# Designing a nanobody against a Thermobacillus hemerythrin-like protein

The target is a hemerythrin-like domain-containing protein from Thermobacillus. The site is a helical surface rich in glutamate and aspartate, with a few basic and hydrophobic side chains among them.

Target sequence: MKPHAHGIIDDLNAVLGHPLYPLGDAMQRLQEERSLLMEEWNELAVLSRSILRHRNSRFHEDEIRWLMEKAGDFREDLREHAAWTEKQLGPLLEQALEAAASLLDDLHAAIRLAENRLDRYLAGLANAASEPERGREIPDQLLQAGRAFDALFRLEERLLDDLWERTGSDGTG

Starting nanobody: QVQLQESGGGLVQAGGSLRLSCAASGNLSDLRRVGWYRQAPGKEREFVAAIYKSGNARYADSVKGRFTISRDNAKNTVYLQMNSLKPEDTAVYYCASSNYDYWGQGTQVTVSS

Computed backbone of the complex, before any changes:
């Protein structure tokens, strides 16, 4: 996690009431939520692959049920993240960046794709819980969801890097 | 609607333990996720642990195996049991809801070497 990266900018915002102070808070939240979602997805993907490799009836139903619970918690975290980017981050970016509309379109498209792929994976888990042989779809669903989340997390990382560069680079250097 | 209040912080020697409490003024079962965060002097705020309504828990790597988060819906409280404390754990600890709408005021934890 980057340190409080823009001390000069933060100092100016505090003294002058500059609009970049709320943006700094939003950038910190974006970094925190990105990190949480990345860790959740990684744990979910690792667990999902482990269950698929060990198709032992002794642990199959309990592990799938637990996986579905974790995936559900992750789905709700993603929904809240999506809502926040639309309702709070978006307006701040529009005030701070000339190209905000394009960046927001890309971000929301990446989120929608990730939500869609996660929802397919959740449906696959539900199918496999009732009919285990239908678990054959889960590896592809997991792969497609992973690609969508990788794209989302890389986009958010670049957005954070770009914002820090722009807010930090307006000082004397 | 729901307000969160942290308590249980203090001064403790390295290797010691503390239990933090996050008391909810409203119905804790209405909160999907409650998390603990901490901020040390001169550092950005960082995630520590979270507990979901489902009972699932998550931990930052730096605290895994030392900290345990739990919730007691009957007492309307989330707990953070902190064991094997290190000077690096010194920070103000906050609890917050998943949508960041509800934050506590923070409780200071100071771990002396």
């Amino acid at each position: 996690m980057k340190p409080h990266a823009h001390g000069i900018i933060d100092d100016l915002n505090a003294v002058l009431g500059h609009p970049l102070y709320p943006l700094g808070d939003a950038m910190q939240r974006l970094q925190e939520e990105r990190s949480l979602l990345m860790e959740e997805w990684n744990e979910l993907a690792v667990l999902s692959r482990s269950i698929l490799r060990h198709r032992n009836s002794r642990f199959h139903e309990d592990e799938i049920r637990w996986l579905m619970e974790k995936a559900g918690d992750f789905r709700e975290d993603l929904r809240e993240h999506a809502a926040w980017t639309e309702k709070q981050l978006g307006p701040l970016l529009e005030q701070a960046l000339e190209a905000a509309a394009s960046l927001l379109d890309d971000l929301h498209a990446a989120i929608r794709l990730a939500e869609n792929r996660l929802d397919r994976y959740l449906a696959g888990l539900a199918n496999a819980a009732s009919e285990p042989e239908r678990g054959r779809e889960i590896p592809d669903q997991l792969l497609q969801a992973g690609r969508a989340f990788d794209a989302l997390f890389r986009l958010e990382e670049r957005l954070l890097d770009d914002l820090w560069e722009r807010t930090g680079s307006d000082g004397t250097g | 609607q729901v307000q969160l209040q942290e308590s249980g912080g203090g001064l403790v020697q390295a290797g010691g333990s503390l239990r933090l409490s996050c008391a909810a003024s409203g119905n804790l079962s209405d909160l999907r996720r409650v998390g603990w965060y901490r901020q040390a002097p001169g550092k950005e705020r960082e995630f520590v642990a979270a507990i979901y309504k489902s009972g699932n828990a998550r931990y930052a790597d730096s605290v895994k195996g030392r900290f345990t988060i739990s919730r007691d819906n009957a007492k309307n409280t989330v707990y953070l049991q902190m064991n094997s404390l290190k000077p690096e754990d010194t920070a103000v600890y906050y609890c917050a809801s998943s949508n960041y709408d509800y934050w506590g005021q923070g409780t200071q934890v100071t771990v002396s070497s």

All structures and binding effects here are computed, not measured, and may be mistaken. Numbering runs sequentially along each chain, without an antibody scheme.

At the start, the nanobody's CDR1 meets target Asp77 and Glu80, CDR2 spans target Glu39, Glu40, Glu43, Asp73 and Asp77, and CDR3 reaches target Arg29, Glu32 and Glu80. Each trial mutates the parent sequence, meaning the best design so far.

1. Arg58 to Lys in CDR2, with Tyr100 to Pro in CDR3, is predicted to be damaging. Lysine keeps the salt bridges to target Glu39 and Glu43 but no longer lies against Glu40. Proline gives up the tyrosine's contacts with target Arg29 and Glu32, and the pose shifts. Either mutation could be responsible.

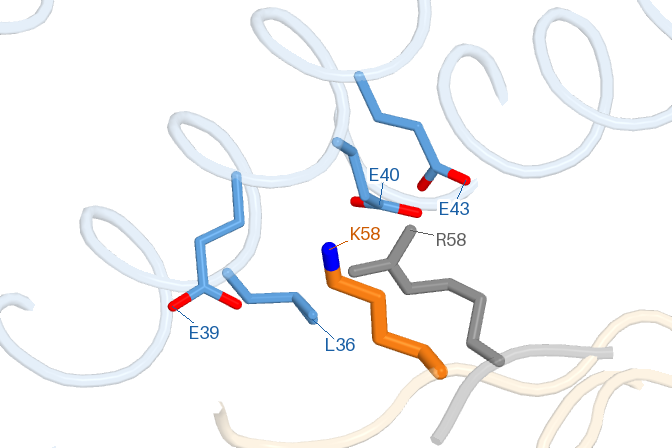
Arg58 to Lys near target Leu36, Glu39, Glu40 and Glu43, with the old side chain gray, the new one orange and target residues blue. These views use one predicted model apiece and draw its polar contacts as dashes; some don't hold up in repeat predictions, and the text doesn't count them.

2. Tyr52 to Leu in CDR2 is predicted to be severely damaging. The tyrosine hydrogen-bonds to target Glu40 and Asp77 while resting against Asp73 and Asp77. Leucine cannot make that polar bridge, which may be why no reliable binding pose emerges.

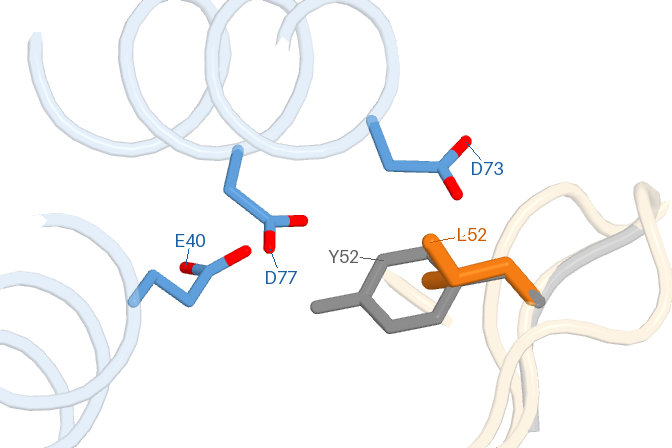
Tyr52 to Leu, overlaid on the parent's pose, with target Glu40, Asp73 and Asp77.

3. Leu31 to Ile in CDR1, with Tyr100 to Arg, is predicted to be advantageous. In a shifted pose, a salt bridge replaces the hydrogen bond to target Glu32, although Arg100 lies against the like-charged target Arg29. Neither residue at position 31 makes a lasting contact, so the salt bridge is a plausible cause, but it is not tested alone. Both mutations enter the parent sequence.

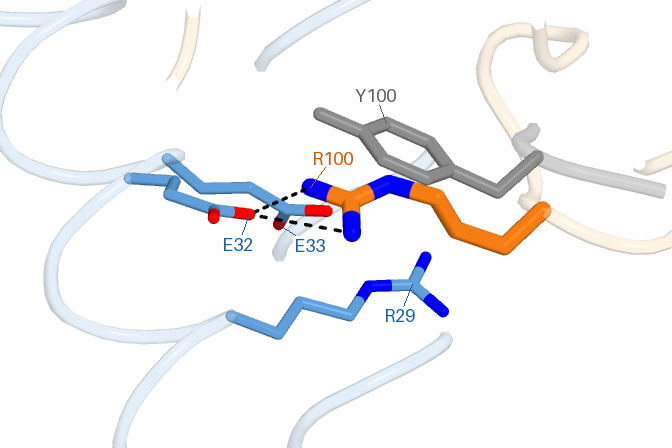
Tyr100 to Arg with target Arg29, Glu32 and Glu33.

4. Pairing Ser54 to Tyr with Arg58 to Asn, both in CDR2, is predicted to be damaging. The serine's hydrogen bond to target Asp73 and the arginine's salt bridges disappear. The nanobody docks differently, with Tyr54 against target Arg29 and Glu33, and Asn58 bonded to target Glu80.

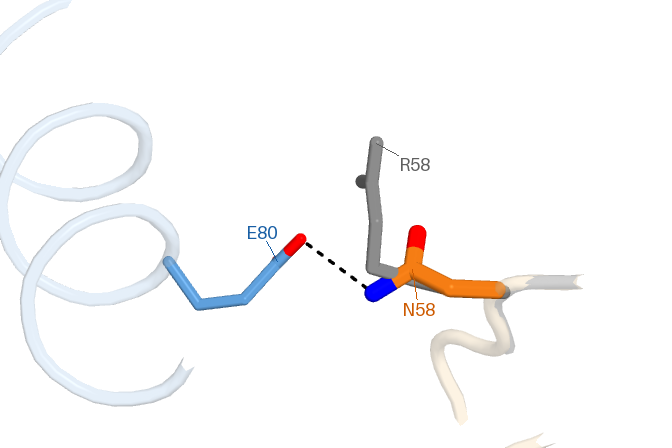
Arg58 to Asn with target Glu80, the old binder overlaid on the new pose.

5. In CDR3, Asn99 to Tyr is predicted to be highly damaging. The asparagine only grazes target Arg29 and Glu80, yet the variant has no convincing pose. Lost contacts do not explain this; perhaps the ring is too bulky here.

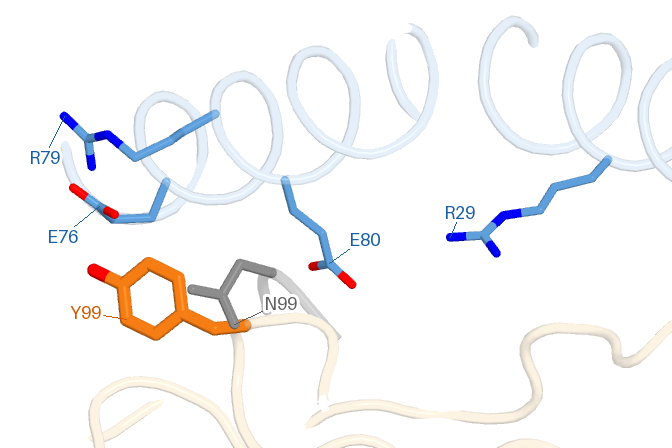
Asn99 to Tyr with target Arg29, Glu76, Arg79 and Glu80.

6. Arg32 to Tyr in CDR1, with Ser98 to Pro in CDR3, is predicted to be damaging. Tyr32 hydrogen-bonds to target Asp77 and the Glu76 backbone, but forfeits salt bridges to Asp77 and Glu80. Pro98 trades the serine's hydrogen bond to target Glu80 for a backbone bond to Arg29. Glu80 thus loses two polar partners, a likely cost.

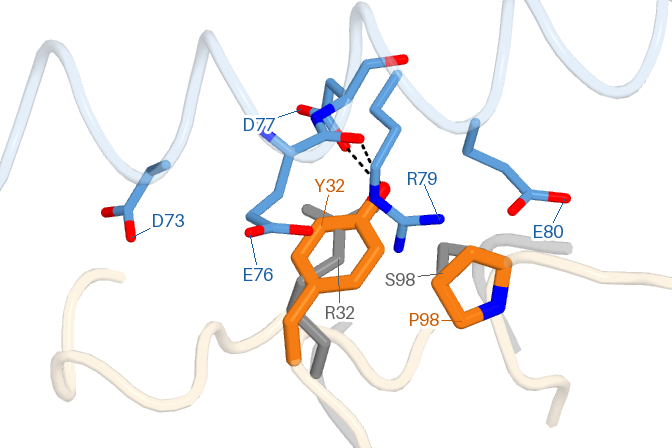
Arg32 to Tyr and Ser98 to Pro with target Glu76, Asp77 and Glu80.

7. Arg58 to Tyr is predicted to be advantageous and is carried forward. The ring lies along target Glu39, Glu40 and Glu43, without the arginine's salt bridges. As the pose shifts, framework Lys64 pairs with target Glu39, and binder Arg33 settles against target Leu36 and Asp77. The gain may come from this wider rearrangement.

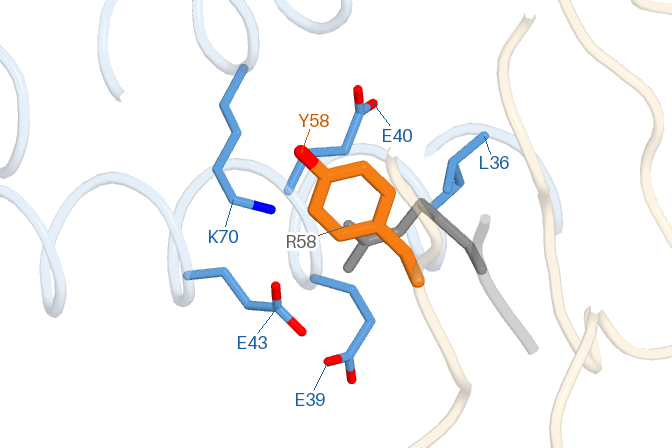
Arg58 to Tyr with target Leu36, Glu39, Glu40, Glu43 and Lys70.

8. Arg32 to Gly is predicted to be severely damaging. Removing the side chain removes its salt bridges to target Asp77 and Glu80 and its packing against Glu76, and no dependable pose remains. The arginine probably anchors CDR1, though glycine may also loosen the loop.

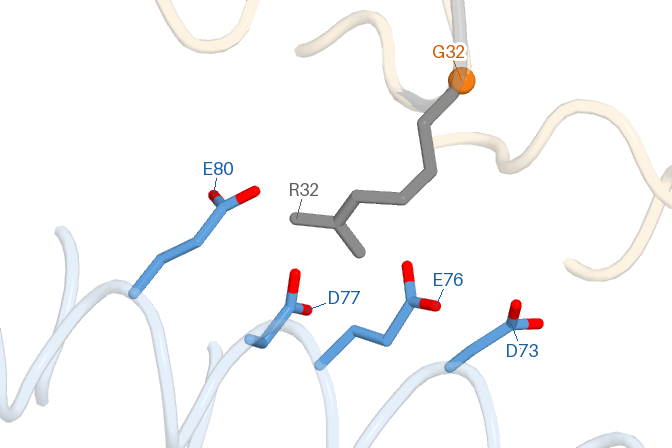
Arg32 to Gly, overlaid on the parent's pose, with target Glu76, Asp77 and Glu80.

9. Asn99 to Gln is predicted to be tolerated, with no real change. The longer amide exchanges a glancing contact with target Arg29 for a hydrogen bond to Glu80, which may merely repay the cost of displacing water. The parent sequence keeps asparagine.

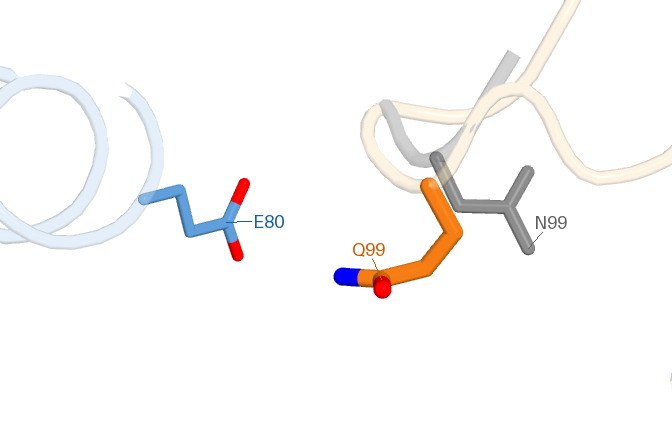
Asn99 to Gln with target Glu80.

10. Together in CDR2, Asn56 to Lys and Tyr59 to Arg are predicted to be strongly damaging. The asparagine's hydrogen bond to target Asp73 is lost, and in a different pose Lys56 meets target Leu36 and Glu39. Tyr59 only brushed that glutamate, and Arg59 finds no steady partner. Extra positive charge alone seems insufficient, even on this acidic surface.

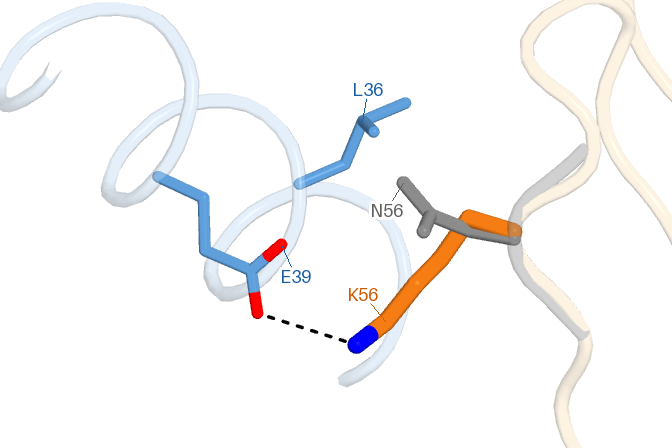
Asn56 to Lys with target Leu36 and Glu39, the old binder overlaid on the new pose.

11. Tyr58 to Arg, with Asn99 to His, is predicted to be very damaging. Arg58 recovers its salt bridges to target Glu39 and Glu43, while His99 hardly reaches target Glu80. Meanwhile, binder Arg33, Glu44 and Lys64 lose their respective contacts with target Leu36, Trp164 and Glu39. This fits Tyr58 supporting a broader interface, though the histidine may share the blame.

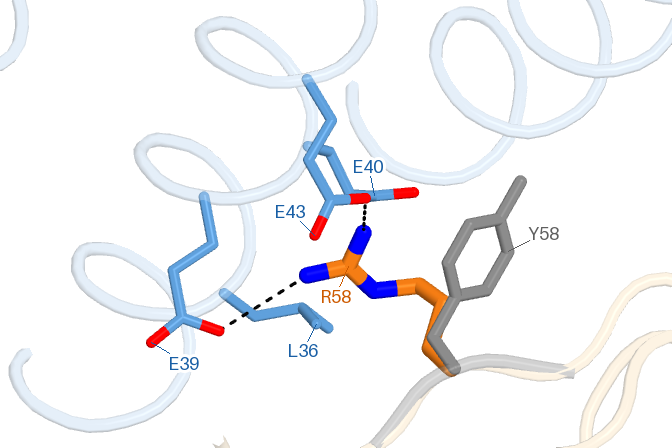
Tyr58 to Arg with target Leu36, Glu39, Glu40 and Glu43, the old binder overlaid on the new pose.

12. Combining Tyr52 to Asn with Tyr58 to Leu is predicted to be severely damaging. Asn52 still bonds to target Glu40 but loses Asp73 and Asp77. The nanobody sits differently, with Leu58 against target Glu32, Ser35 and Leu36, suggesting that one or both rings help set its orientation.

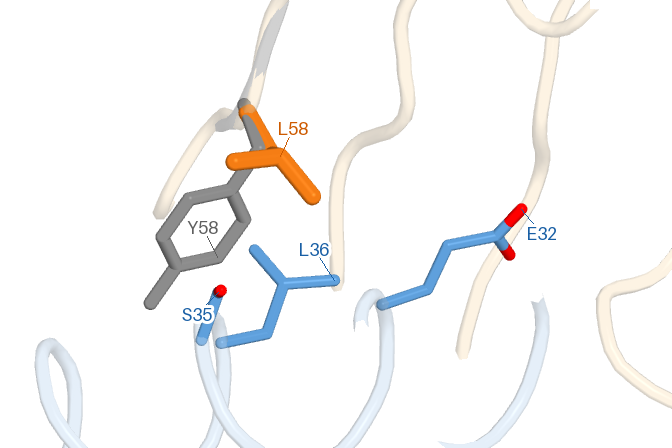
Tyr58 to Leu with target Glu32, Ser35 and Leu36, the old binder overlaid on the new pose.

13. Tyr59 to Leu is predicted to be tolerated and essentially neutral. Either side chain only skims target Glu39, so little appears to be at stake. The parent sequence is unchanged.

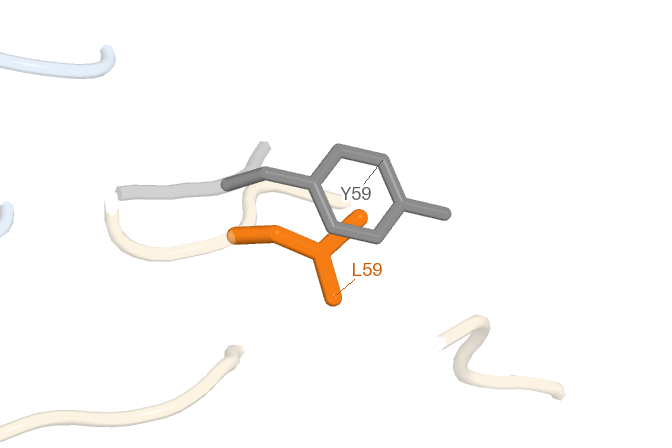
Tyr59 to Leu, with no target residue near enough to draw.

14. Tyr58 to His is predicted to be highly damaging. Histidine stays against target Glu40 and hydrogen-bonds to Glu43, but loses the packing along Glu39 and Glu43. The smaller ring probably covers too little of this patch.

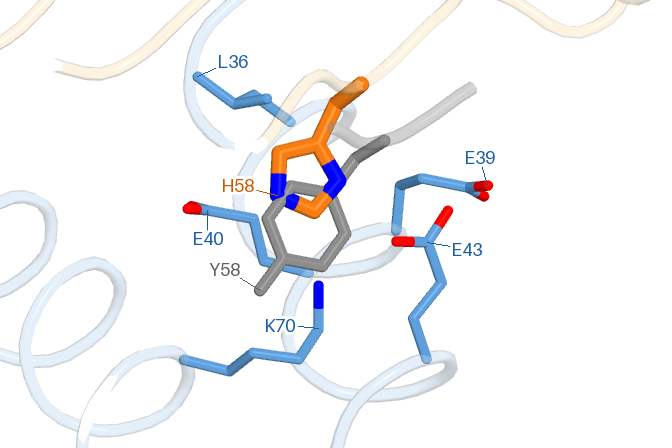
Tyr58 to His with target Leu36, Glu39, Glu40, Glu43 and Lys70.

15. Arg33 to Ile in CDR1, with Ser54 to Glu, is predicted to be strongly damaging, leaving no credible pose. Isoleucine cannot replace the salt bridge to target Asp77, and glutamate would put negative charge where the serine met target Glu69 and Asp73. Either could account for the result.

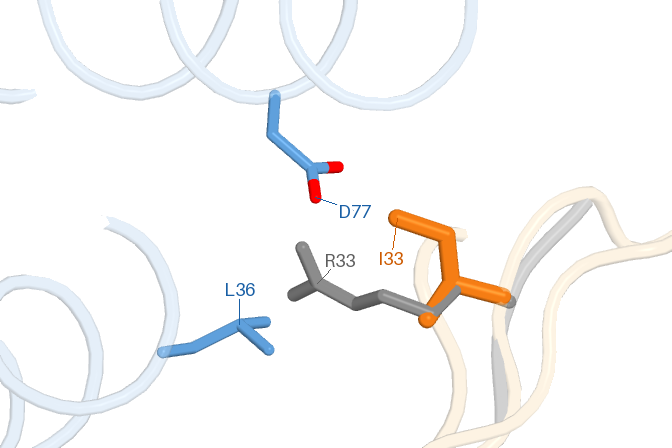
Arg33 to Ile, overlaid on the parent's pose, with target Leu36 and Asp77.

16. Tyr52 to His, with Ser98 to Asn, is predicted to be advantageous. Histidine preserves the tyrosine's packing and its hydrogen bonds to target Glu40 and Asp77. Asn98 bonds to target Glu80, which the serine scarcely reaches in the parent. Binder Asn56 and Tyr58 also gain hydrogen bonds, to target Glu69 and Lys70 respectively. Both mutations are kept, and their contributions cannot be separated.

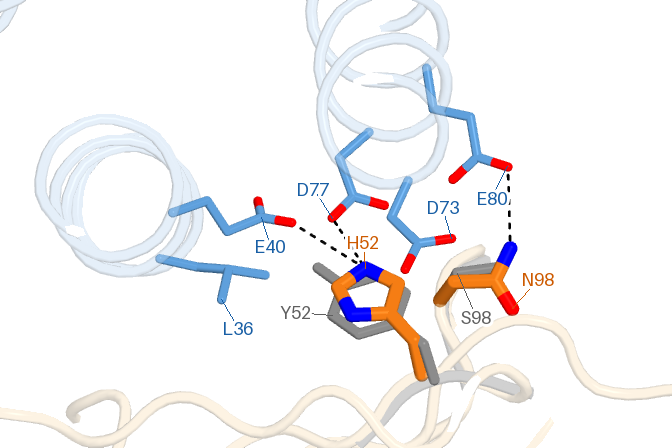
Tyr52 to His and Ser98 to Asn with target Glu40, Asp73, Asp77 and Glu80.

17. Arg32 to Asn, with Arg33 to Phe, is predicted to be severely damaging. Neither replacement can sustain CDR1's salt bridges to target Asp77 and Glu80, which probably explains why the nanobody cannot be placed reliably.

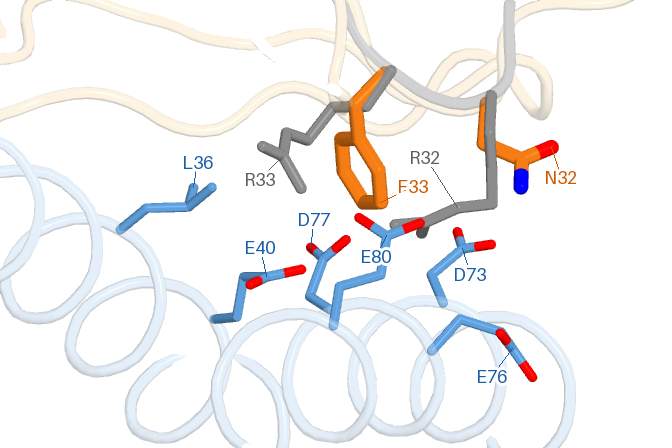
Arg32 to Asn and Arg33 to Phe, overlaid on the parent's pose, with target Leu36, Glu76, Asp77 and Glu80.

The best design comes from trial 16 and carries Leu31 to Ile, Tyr52 to His, Arg58 to Tyr, Ser98 to Asn and Tyr100 to Arg. It is predicted to be far better than the start, with a confidently modelled interface.

Final nanobody: QVQLQESGGGLVQAGGSLRLSCAASGNLSDIRRVGWYRQAPGKEREFVAAIHKSGNAYYADSVKGRFTISRDNAKNTVYLQMNSLKPEDTAVYYCASNNRDYWGQGTQVTVSS

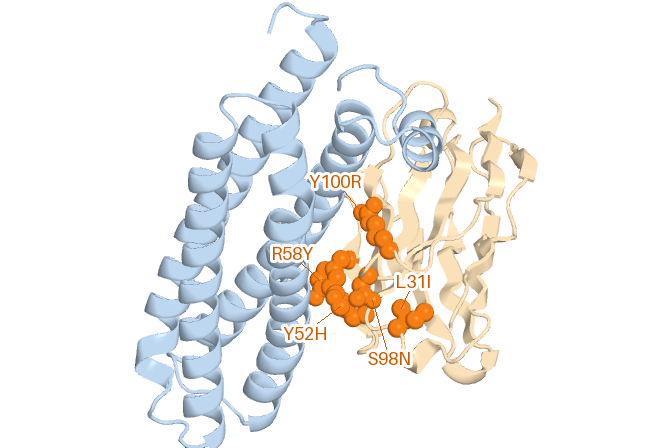
The final complex, with the target pale blue, the binder pale orange and side chains that differ from the start as orange spheres.

Against this target, the predictions favor well-placed positive charge: binder Arg32 and Arg33 at the target's Asp77 and Glu80 patch, Arg45 and Arg100 at target Glu32, and Lys64 at target Glu39. In CDR2 they favor a hydrogen-bonding ring at position 52, bridging target Glu40 and Asp77, and tyrosine at 58. Small polar residues at binder positions 54, 56 and 98 supply hydrogen bonds to target acids, while binder Phe47 and Ala50 cover target Leu36.

There is some freedom in the binder for leucine at 59 or glutamine at 99. The predictions argue against glycine at 32, leucine at 52, histidine at 58 and tyrosine at 99. On the weaker evidence of paired mutations, they also discourage removing Arg33, putting bulk or negative charge at 54, adding positive charge at 56 and 59, or introducing proline into CDR3.